# Substitutions in a two-helix minibinder against a lipocalin-like domain

## The chemical problem of the site

The target was a lipocalin-like domain-containing protein from Chloroflexota. Lipocalin folds are typically small β-barrels, many of which carry small hydrophobic molecules.

Target sequence: MIPSILGKWQQPAGQAFAGLWFQFNCDGTFQAGYPEMGITSSGTYQAQEGLIEMDQTQHTLGLTGHFDGRYSIEGNMLILNLADLGTPRSDSLEGRNRRLYQKVSE

The site mixed very different surfaces. One loop offered the target's G14, Q15, A16 and F17, with little side chain to grip except the F17 ring. Nearby lay a greasy patch formed by the target's M37, L61 and L63, with Y34 adding an aromatic ring and a hydroxyl. Charge framed the site: E36 was negative, while R96, R98 and R99 were positive. A binder therefore had to bury nonpolar surface while answering charges of both signs.

The starting design was a minibinder of 76 residues.

Starting binder sequence: SLLREYEREMERLLRRYERGKRELIEEFTRKYRSGDDVSREALREFISKYFALADRYQDEAQEVEEEYRRELARAQ

Computed backbone of the complex, before any changes:
């Protein structure tokens, strides 16, 4: 049983995309942001049993579409591996698209 | 010490990556500030270069960590 992905998660210092964050809401919506570039995005998601599907419907630079991915939660750490737009999810959490996030309070 | 050398090497990699990332972002956003339209192809190219830079950083950082682990095991 994988813990809930609900809440806000941000890549910590030292990560390739430090500061990038996701917020997953209980109503099935998400928001995301990358402050260094002034980018925000939003859409809908479904996450269950380590599998996540996201439909990004708004993005500052117009990068909309469907993402397939995998996730794992270990304490205050979210590991998220989202495949590139329109490509199938990886068969594991490992690989180039593996990113680490830390839980942000609230 | 081995730990101090590891920390210095990791910091050097991060600073180089952050500098390269900042340069890419500044070049891309300069076009927006000048009023130029950004084509889909230009955006795709920027994202490709950015991810390539990030991938190189992650690969290099992993190599440094693996070398440190090997050196630590050898010293035991």

Two of its helices faced the target. In helix 1, Y17 sat against the target's A16, K21 paired with E36, and I25 and F28 covered the greasy patch. In helix 2, L43, F46 and I47 covered the same patch, Y50, F51 and A54 surrounded F17, and D55 faced R96. The structures were computed, not measured, and each verdict on binding is a prediction derived from the modelled interface; whether any of these designs truly binds is unknown.

## K21M/L43M

This variant changed one residue in each helix. In the parent, the binder's K21 formed a salt bridge with the target's E36, and L43 lay against L61 and L63. With K21M/L43M in the binder, the complex was predicted to be far less stable, and the parent was retained. The model did not place the new side chains reliably, so their contacts cannot be described. Methionine carries no charge to answer E36, which may have contributed, but the two substitutions were not separated.

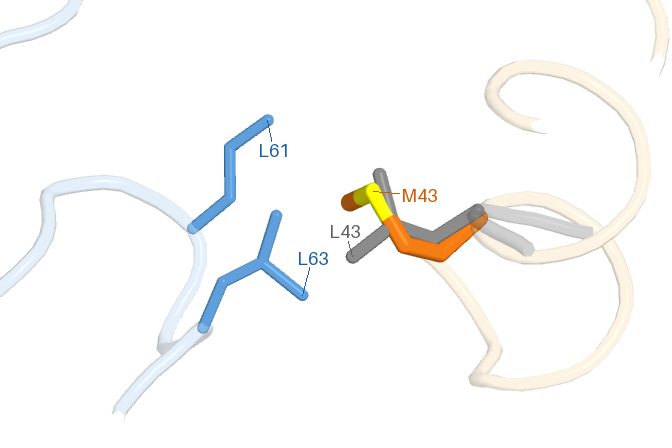
Close-up of L43M, with the old side chain in gray, the new one in orange and the target's L61 and L63 in blue. Throughout, dashed lines are the polar contacts of just the one model drawn; the text counts only contacts that most of the models share.

## Y32K/F51L/D55K

Here Y32, at the end of helix 1, had rested on the target's L61. In helix 2, F51 had packed against F17, and D55 had formed a salt bridge with R96. With Y32K/F51L/D55K adopted, the target was predicted to be held more weakly, and the parent stood. L51 still reached F17, but K32 kept no lasting contact and K55 brought a positive charge close to R96. That repulsion probably hurt, although the three substitutions came together.

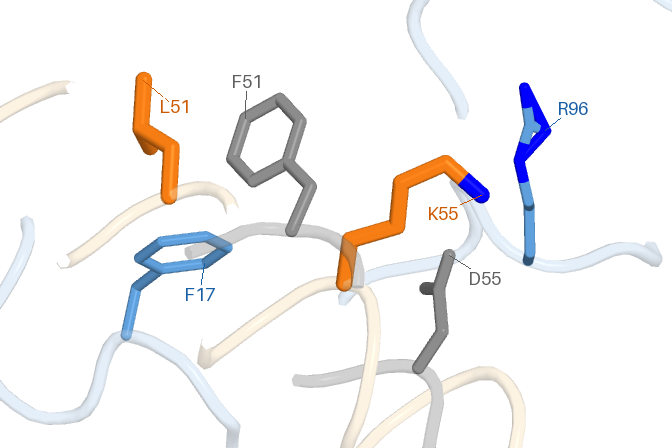
Close-up of F51L and D55K beside the target's F17 and R96.

## Y50F/Y57F

Both substitutions removed a hydroxyl from helix 2 and kept the ring. The binder's Y50 had packed against the target's F17 and Y34 and hydrogen-bonded to Y34; Y57 had touched A16 and hydrogen-bonded to the backbone of G14. Versus the parent, the Y50F/Y57F variant was probably the weaker binder, and it was set aside. Neither new ring was positioned with confidence. Phenylalanine cannot make the hydrogen bonds of a tyrosine hydroxyl, a plausible reason for the decline, but the share of each position is unknown.

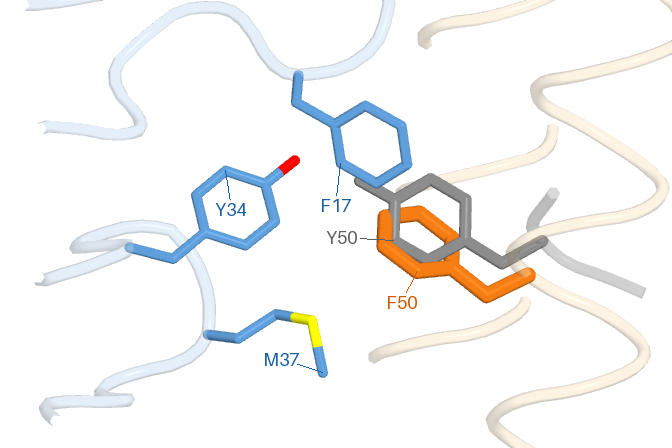
Close-up of Y50F with the target's F17, Y34 and M37.

## R44L/F51L/D55G

All three positions lie in helix 2. The binder's R44 had no steady contact with the target, F51 packed against F17, and D55 held its salt bridge with R96. As far as binding the target goes, R44L/F51L/D55G was predicted to be beneficial, and this variant became the new parent. L44 grazed L63, L51 kept the packing on F17, and G55 made only slight contact with R96. Elsewhere, the binder's K21 now also packed against E36. Trading R44's charge for a nonpolar side chain near L63 may have helped, but the gain belongs to the set.

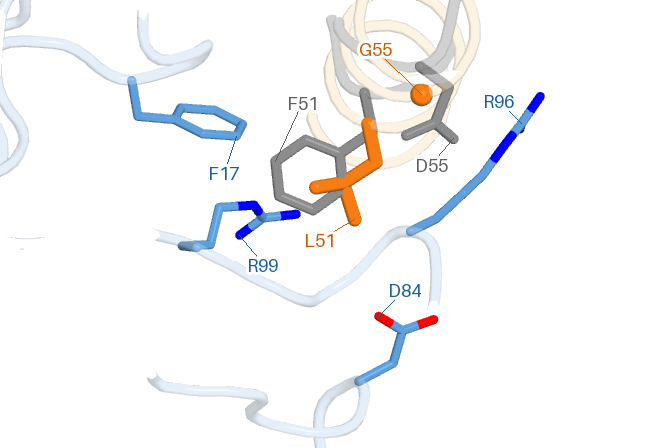
Close-up of F51L and D55G with the target's F17, D84, R96 and R99.

## F46R/D59N

In the new parent, the binder's F46 covered the target's M37, while D59, further along helix 2, formed a salt bridge with R96. Assuming F46R/D59N, the complex was expected to be much less stable, and the parent was unchanged. The modelled positions of R46 and N59 were too uncertain to interpret. The likely problem was polarity: arginine puts a charge where a nonpolar ring had met M37, and asparagine gives up the charge that had answered R96. Which loss mattered more was not resolved.

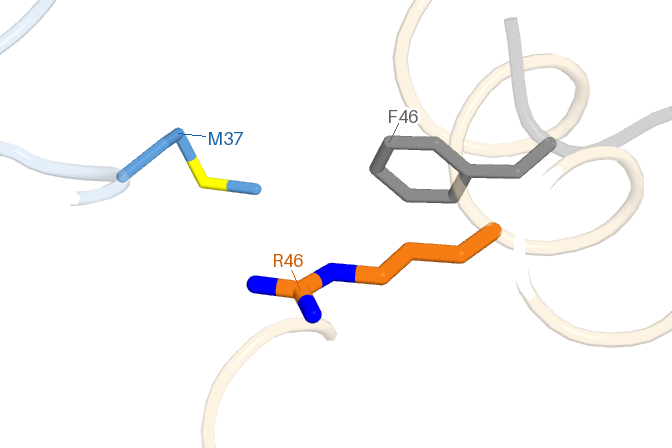
Close-up of F46R beside the target's M37.

## L43I/E45R

The binder's L43 packed against the target's L61 and L63, whereas its neighbour E45 had no steady contact. With L43I/E45R, the target was predicted to be held more tightly, and the variant replaced the parent. I43 remained on L61, and R45 still made no steady contact. The binder's Q58 gained a hydrogen bond to R99, which may account for part of the improvement. The direct contacts of the two new residues do not explain it, and neither can be credited alone.

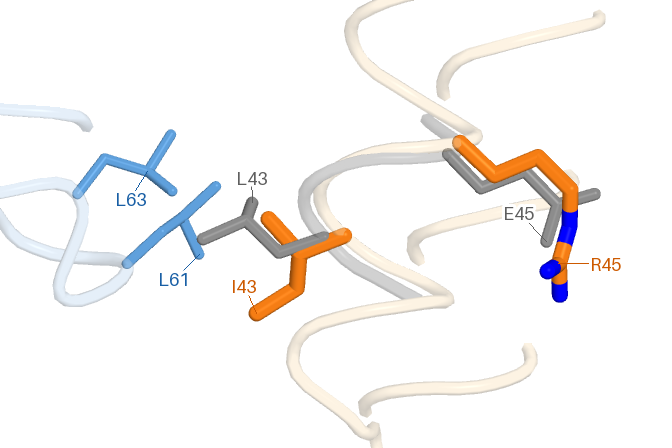
Close-up of L43I and E45R near the target's L61 and L63.

## Y17H

This single substitution in helix 1 replaced a tyrosine that packed on the target's A16 and hydrogen-bonded to that residue's backbone. Versus the parent, the Y17H variant was probably a much weaker binder, and it was not kept. Yet H17 retained both interactions in the model, while L44 gained packing on L63 and Q58 a hydrogen bond to the backbone of R98. The listed contacts therefore do not explain the drop.

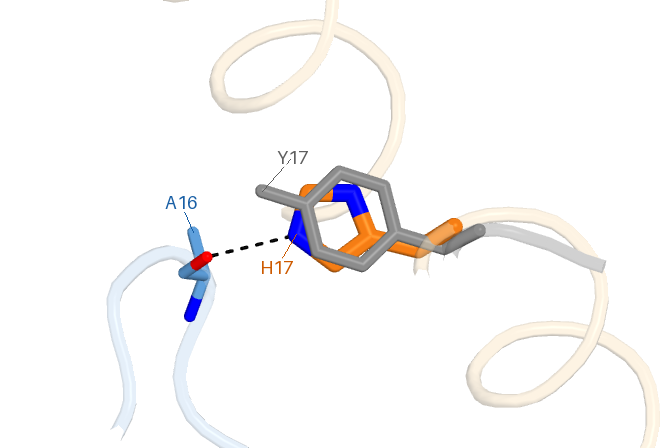
Close-up of Y17H at the target's A16.

## Y17H/K31Y/Y57F

Y17H was now combined with two other changes. The binder's Y17 and Y57 both touched the target's A16 and hydrogen-bonded to loop backbone, at A16 and G14 respectively; K31, in helix 1, had no steady contact. For binding the target, Y17H/K31Y/Y57F was predicted to be strongly detrimental, and the parent remained in place. None of the three new side chains had a dependable position. Losing the Y57 hydroxyl may have added to the cost of Y17H, but the combination cannot show this.

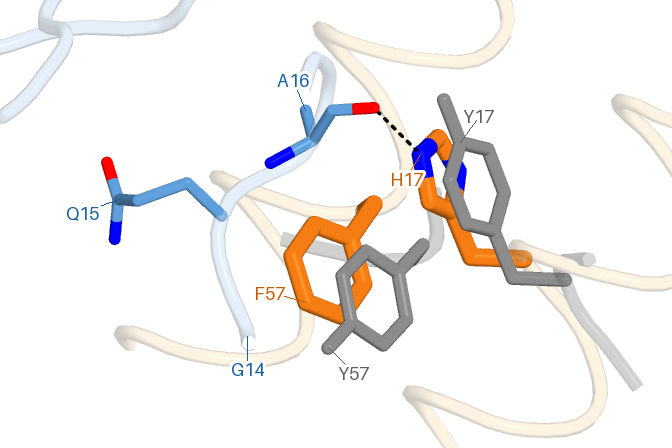
Close-up of Y17H and Y57F with the target's G14, Q15 and A16.

## Y17H/Y57F

This variant left K31 as it was and changed only the two tyrosines, with the same starting contacts at the target's A16 and G14. Given Y17H/Y57F, the complex was predicted to be far less stable, and the parent was kept. Again, the model gave no trustworthy view of the new side chains. K31Y was thus not needed for a large loss. Since Y17H alone had been predicted to cost as heavily in this parent, any separate effect of Y57F stayed hidden.

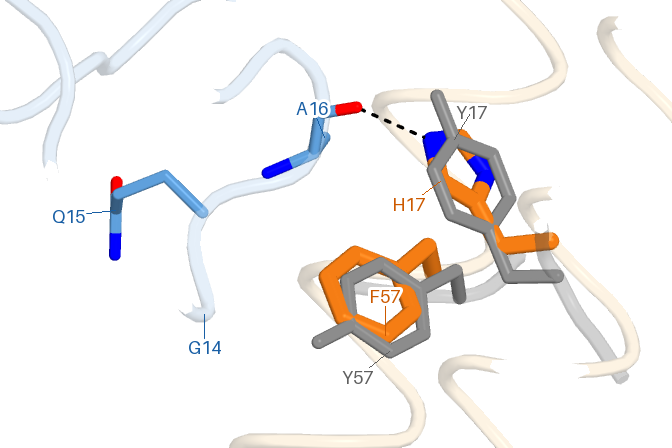
Close-up of Y17H and Y57F, drawn with the target's G14, Q15 and A16.

## Q62M

The binder's Q62 lies late in helix 2 and had no steady contact with the target. Should Q62M be adopted, the target was expected to be held about equally tightly, so the parent was not replaced. M62 made no steady contact either, which fits the absence of a clear effect.

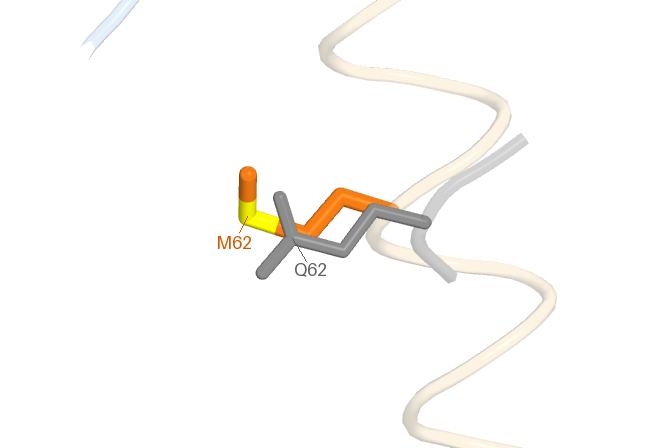
Close-up of Q62M, where no target residue is close enough to be drawn.

## T29F

T29, in helix 1, likewise made no steady contact with the target. Versus the parent, the T29F variant was probably an equally good binder, and it was not carried forward. F29 did pack against the target's M37. One more nonpolar contact evidently brought no clear predicted gain, perhaps because the binder's F46 already covered that methionine.

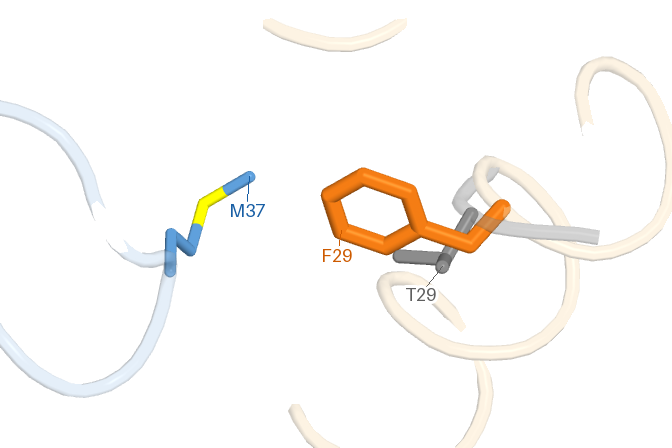
Close-up of T29F with the target's M37.

## L51F/A54F/Q58N

These helix 2 positions lay around the target's F17 loop. The binder's L51 lightly touched F17, D84 and R99, and A54 packed against F17. Q58 packed on A16 and hydrogen-bonded to R99 and to the backbone of R96. As far as binding the target goes, L51F/A54F/Q58N was predicted to be highly detrimental, and the parent was retained. F51 packed on F17, but F54 moved to Q15 and A16, and N58 lost steady contact. The binder's Y50 no longer packed on M37, and Y57 lost its hydrogen bond to the backbone of G14. The bulk of F54 and the shorter reach of N58 may have disturbed this region, though their effects were not separated.

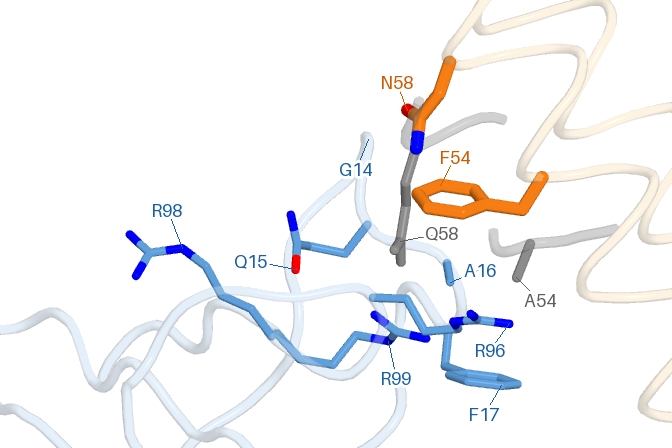
Close-up of A54F and Q58N among the target's G14, Q15, A16, F17, R96, R98 and R99.

## Y50L

The binder's Y50 packed against the target's F17, Y34 and M37 and hydrogen-bonded to Y34. Once the binder acquired Y50L, the complex was predicted to be more stable, and this variant became the parent. L50 packed on F17 alone. In helix 1, however, K21 gained hydrogen bonds to Y34 and to the backbone of A16. The lysine may have compensated for the lost tyrosine hydroxyl, while leucine preserved nonpolar contact with F17.

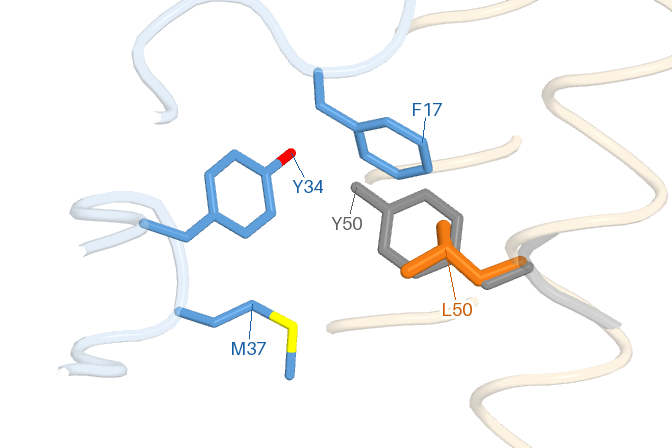
Close-up of Y50L with the target's F17, Y34 and M37.

## Q62M, in the Y50L background

The same substitution was placed in the new parent, where the binder's Q62 still had no steady contact with the target. With Q62M, the target was again predicted to be held about as tightly as before, and the parent stayed. M62 remained without a steady contact, consistent with a position outside the working interface.

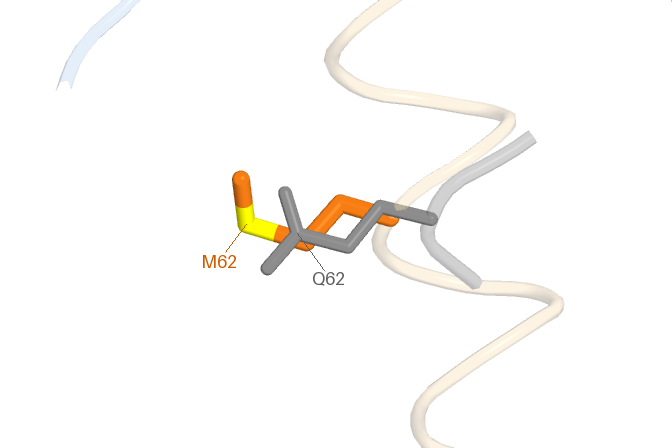
Close-up of Q62M in the later parent, with no target residue close enough to be drawn.

## Q58Y

In this parent, the binder's Q58 packed on the target's A16 and hydrogen-bonded to the backbone of R96. Versus that parent, the Q58Y variant was probably about as good a binder, and it was not adopted. Y58 packed on G95 and R96 and hydrogen-bonded to the backbone of G95, while the binder's Y32 gained packing on L61. The new contacts may simply have offset those that were lost.

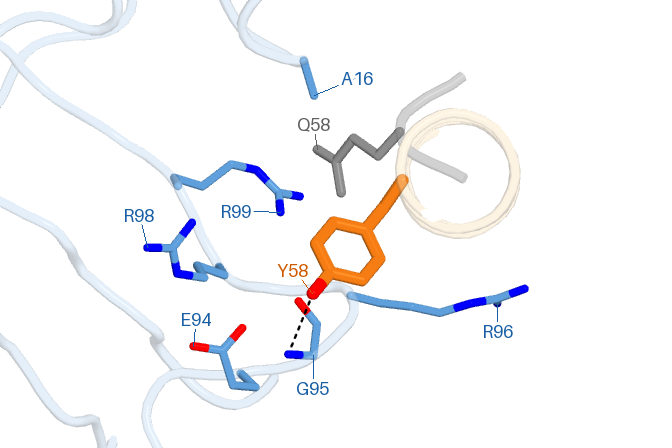
Close-up of Q58Y with the target's A16, E94, G95, R96, R98 and R99.

## Y17H, in the Y50L background

Here too, the binder's Y17 packed on the target's A16 and hydrogen-bonded to its backbone. For binding the target, Y17H was predicted to be nearly neutral, and the parent was left unchanged. H17 kept both interactions, and K21 additionally packed on F17. The same substitution had been predicted to be very costly before Y50L, so its effect appears to depend on the surrounding interface; the contacts do not show why.

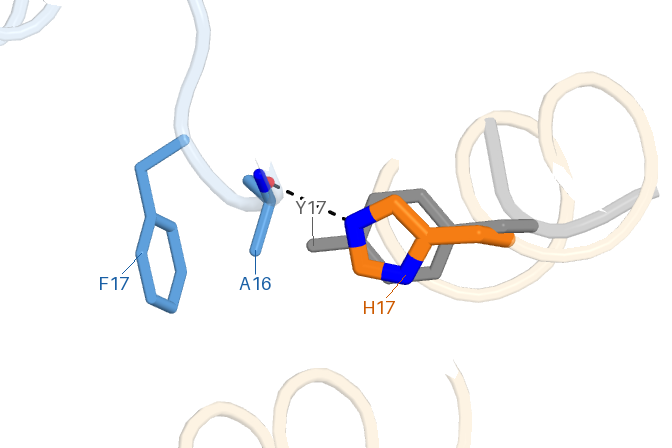
Close-up of Y17H with the target's A16 and F17.

## The final design

The overall best design was the Y50L variant, which carried R44L/F51L/D55G, L43I/E45R and Y50L together. It was predicted to bind far better than the starting design, with a confidently modelled interface.

Final binder sequence: SLLREYEREMERLLRRYERGKRELIEEFTRKYRSGDDVSREAILRFISKLLALAGRYQDEAQEVEEEYRRELARAQ

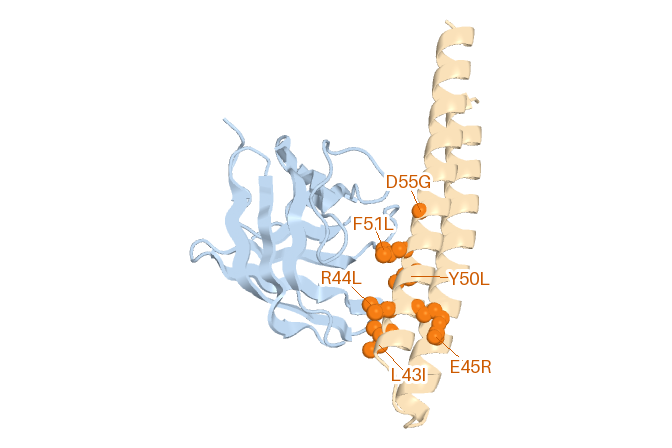
The whole final complex, with the target in pale blue, the binder in pale orange and the side chains that differ from the start as orange spheres.

## What this target wants from a binder

The predictions favor a nonpolar core edged by well-placed charge. Against the target's M37, L61 and L63, the final binder used I25, F28, I43, F46 and I47. Isoleucine at 43 appeared in an improved pair, and arginine at 46 belonged to a variant that fell sharply, so a charge there is best avoided. Around F17, the predictions favor leucine at 50, the one improvement isolated to a single substitution. Leucine at 51 occurred in both better and worse sets, so its own value is unsettled. A small residue at 54 looks prudent, since phenylalanine there came with a large loss.

Charges should oppose those of the target. K21 faced E36 and also hydrogen-bonded to Y34, while D59 faced R96; replacing either coincided with large predicted losses, always alongside another change. At 55, glycine was tolerated within an improved set, whereas lysine, close to R96, appeared in a weaker one.

At the G14–A16 loop, side chains that hydrogen-bond to backbone seem useful. Tyrosine is the safer choice at 17, because histidine ranged from very costly to neutral with the parent. Tyrosine at 57 is also worth keeping, though its loss was never tested alone. At 58, glutamine and tyrosine looked equivalent, while asparagine appeared only in a poor combination. Positions 29 and 62 offered no clear gain, so effort is better spent elsewhere.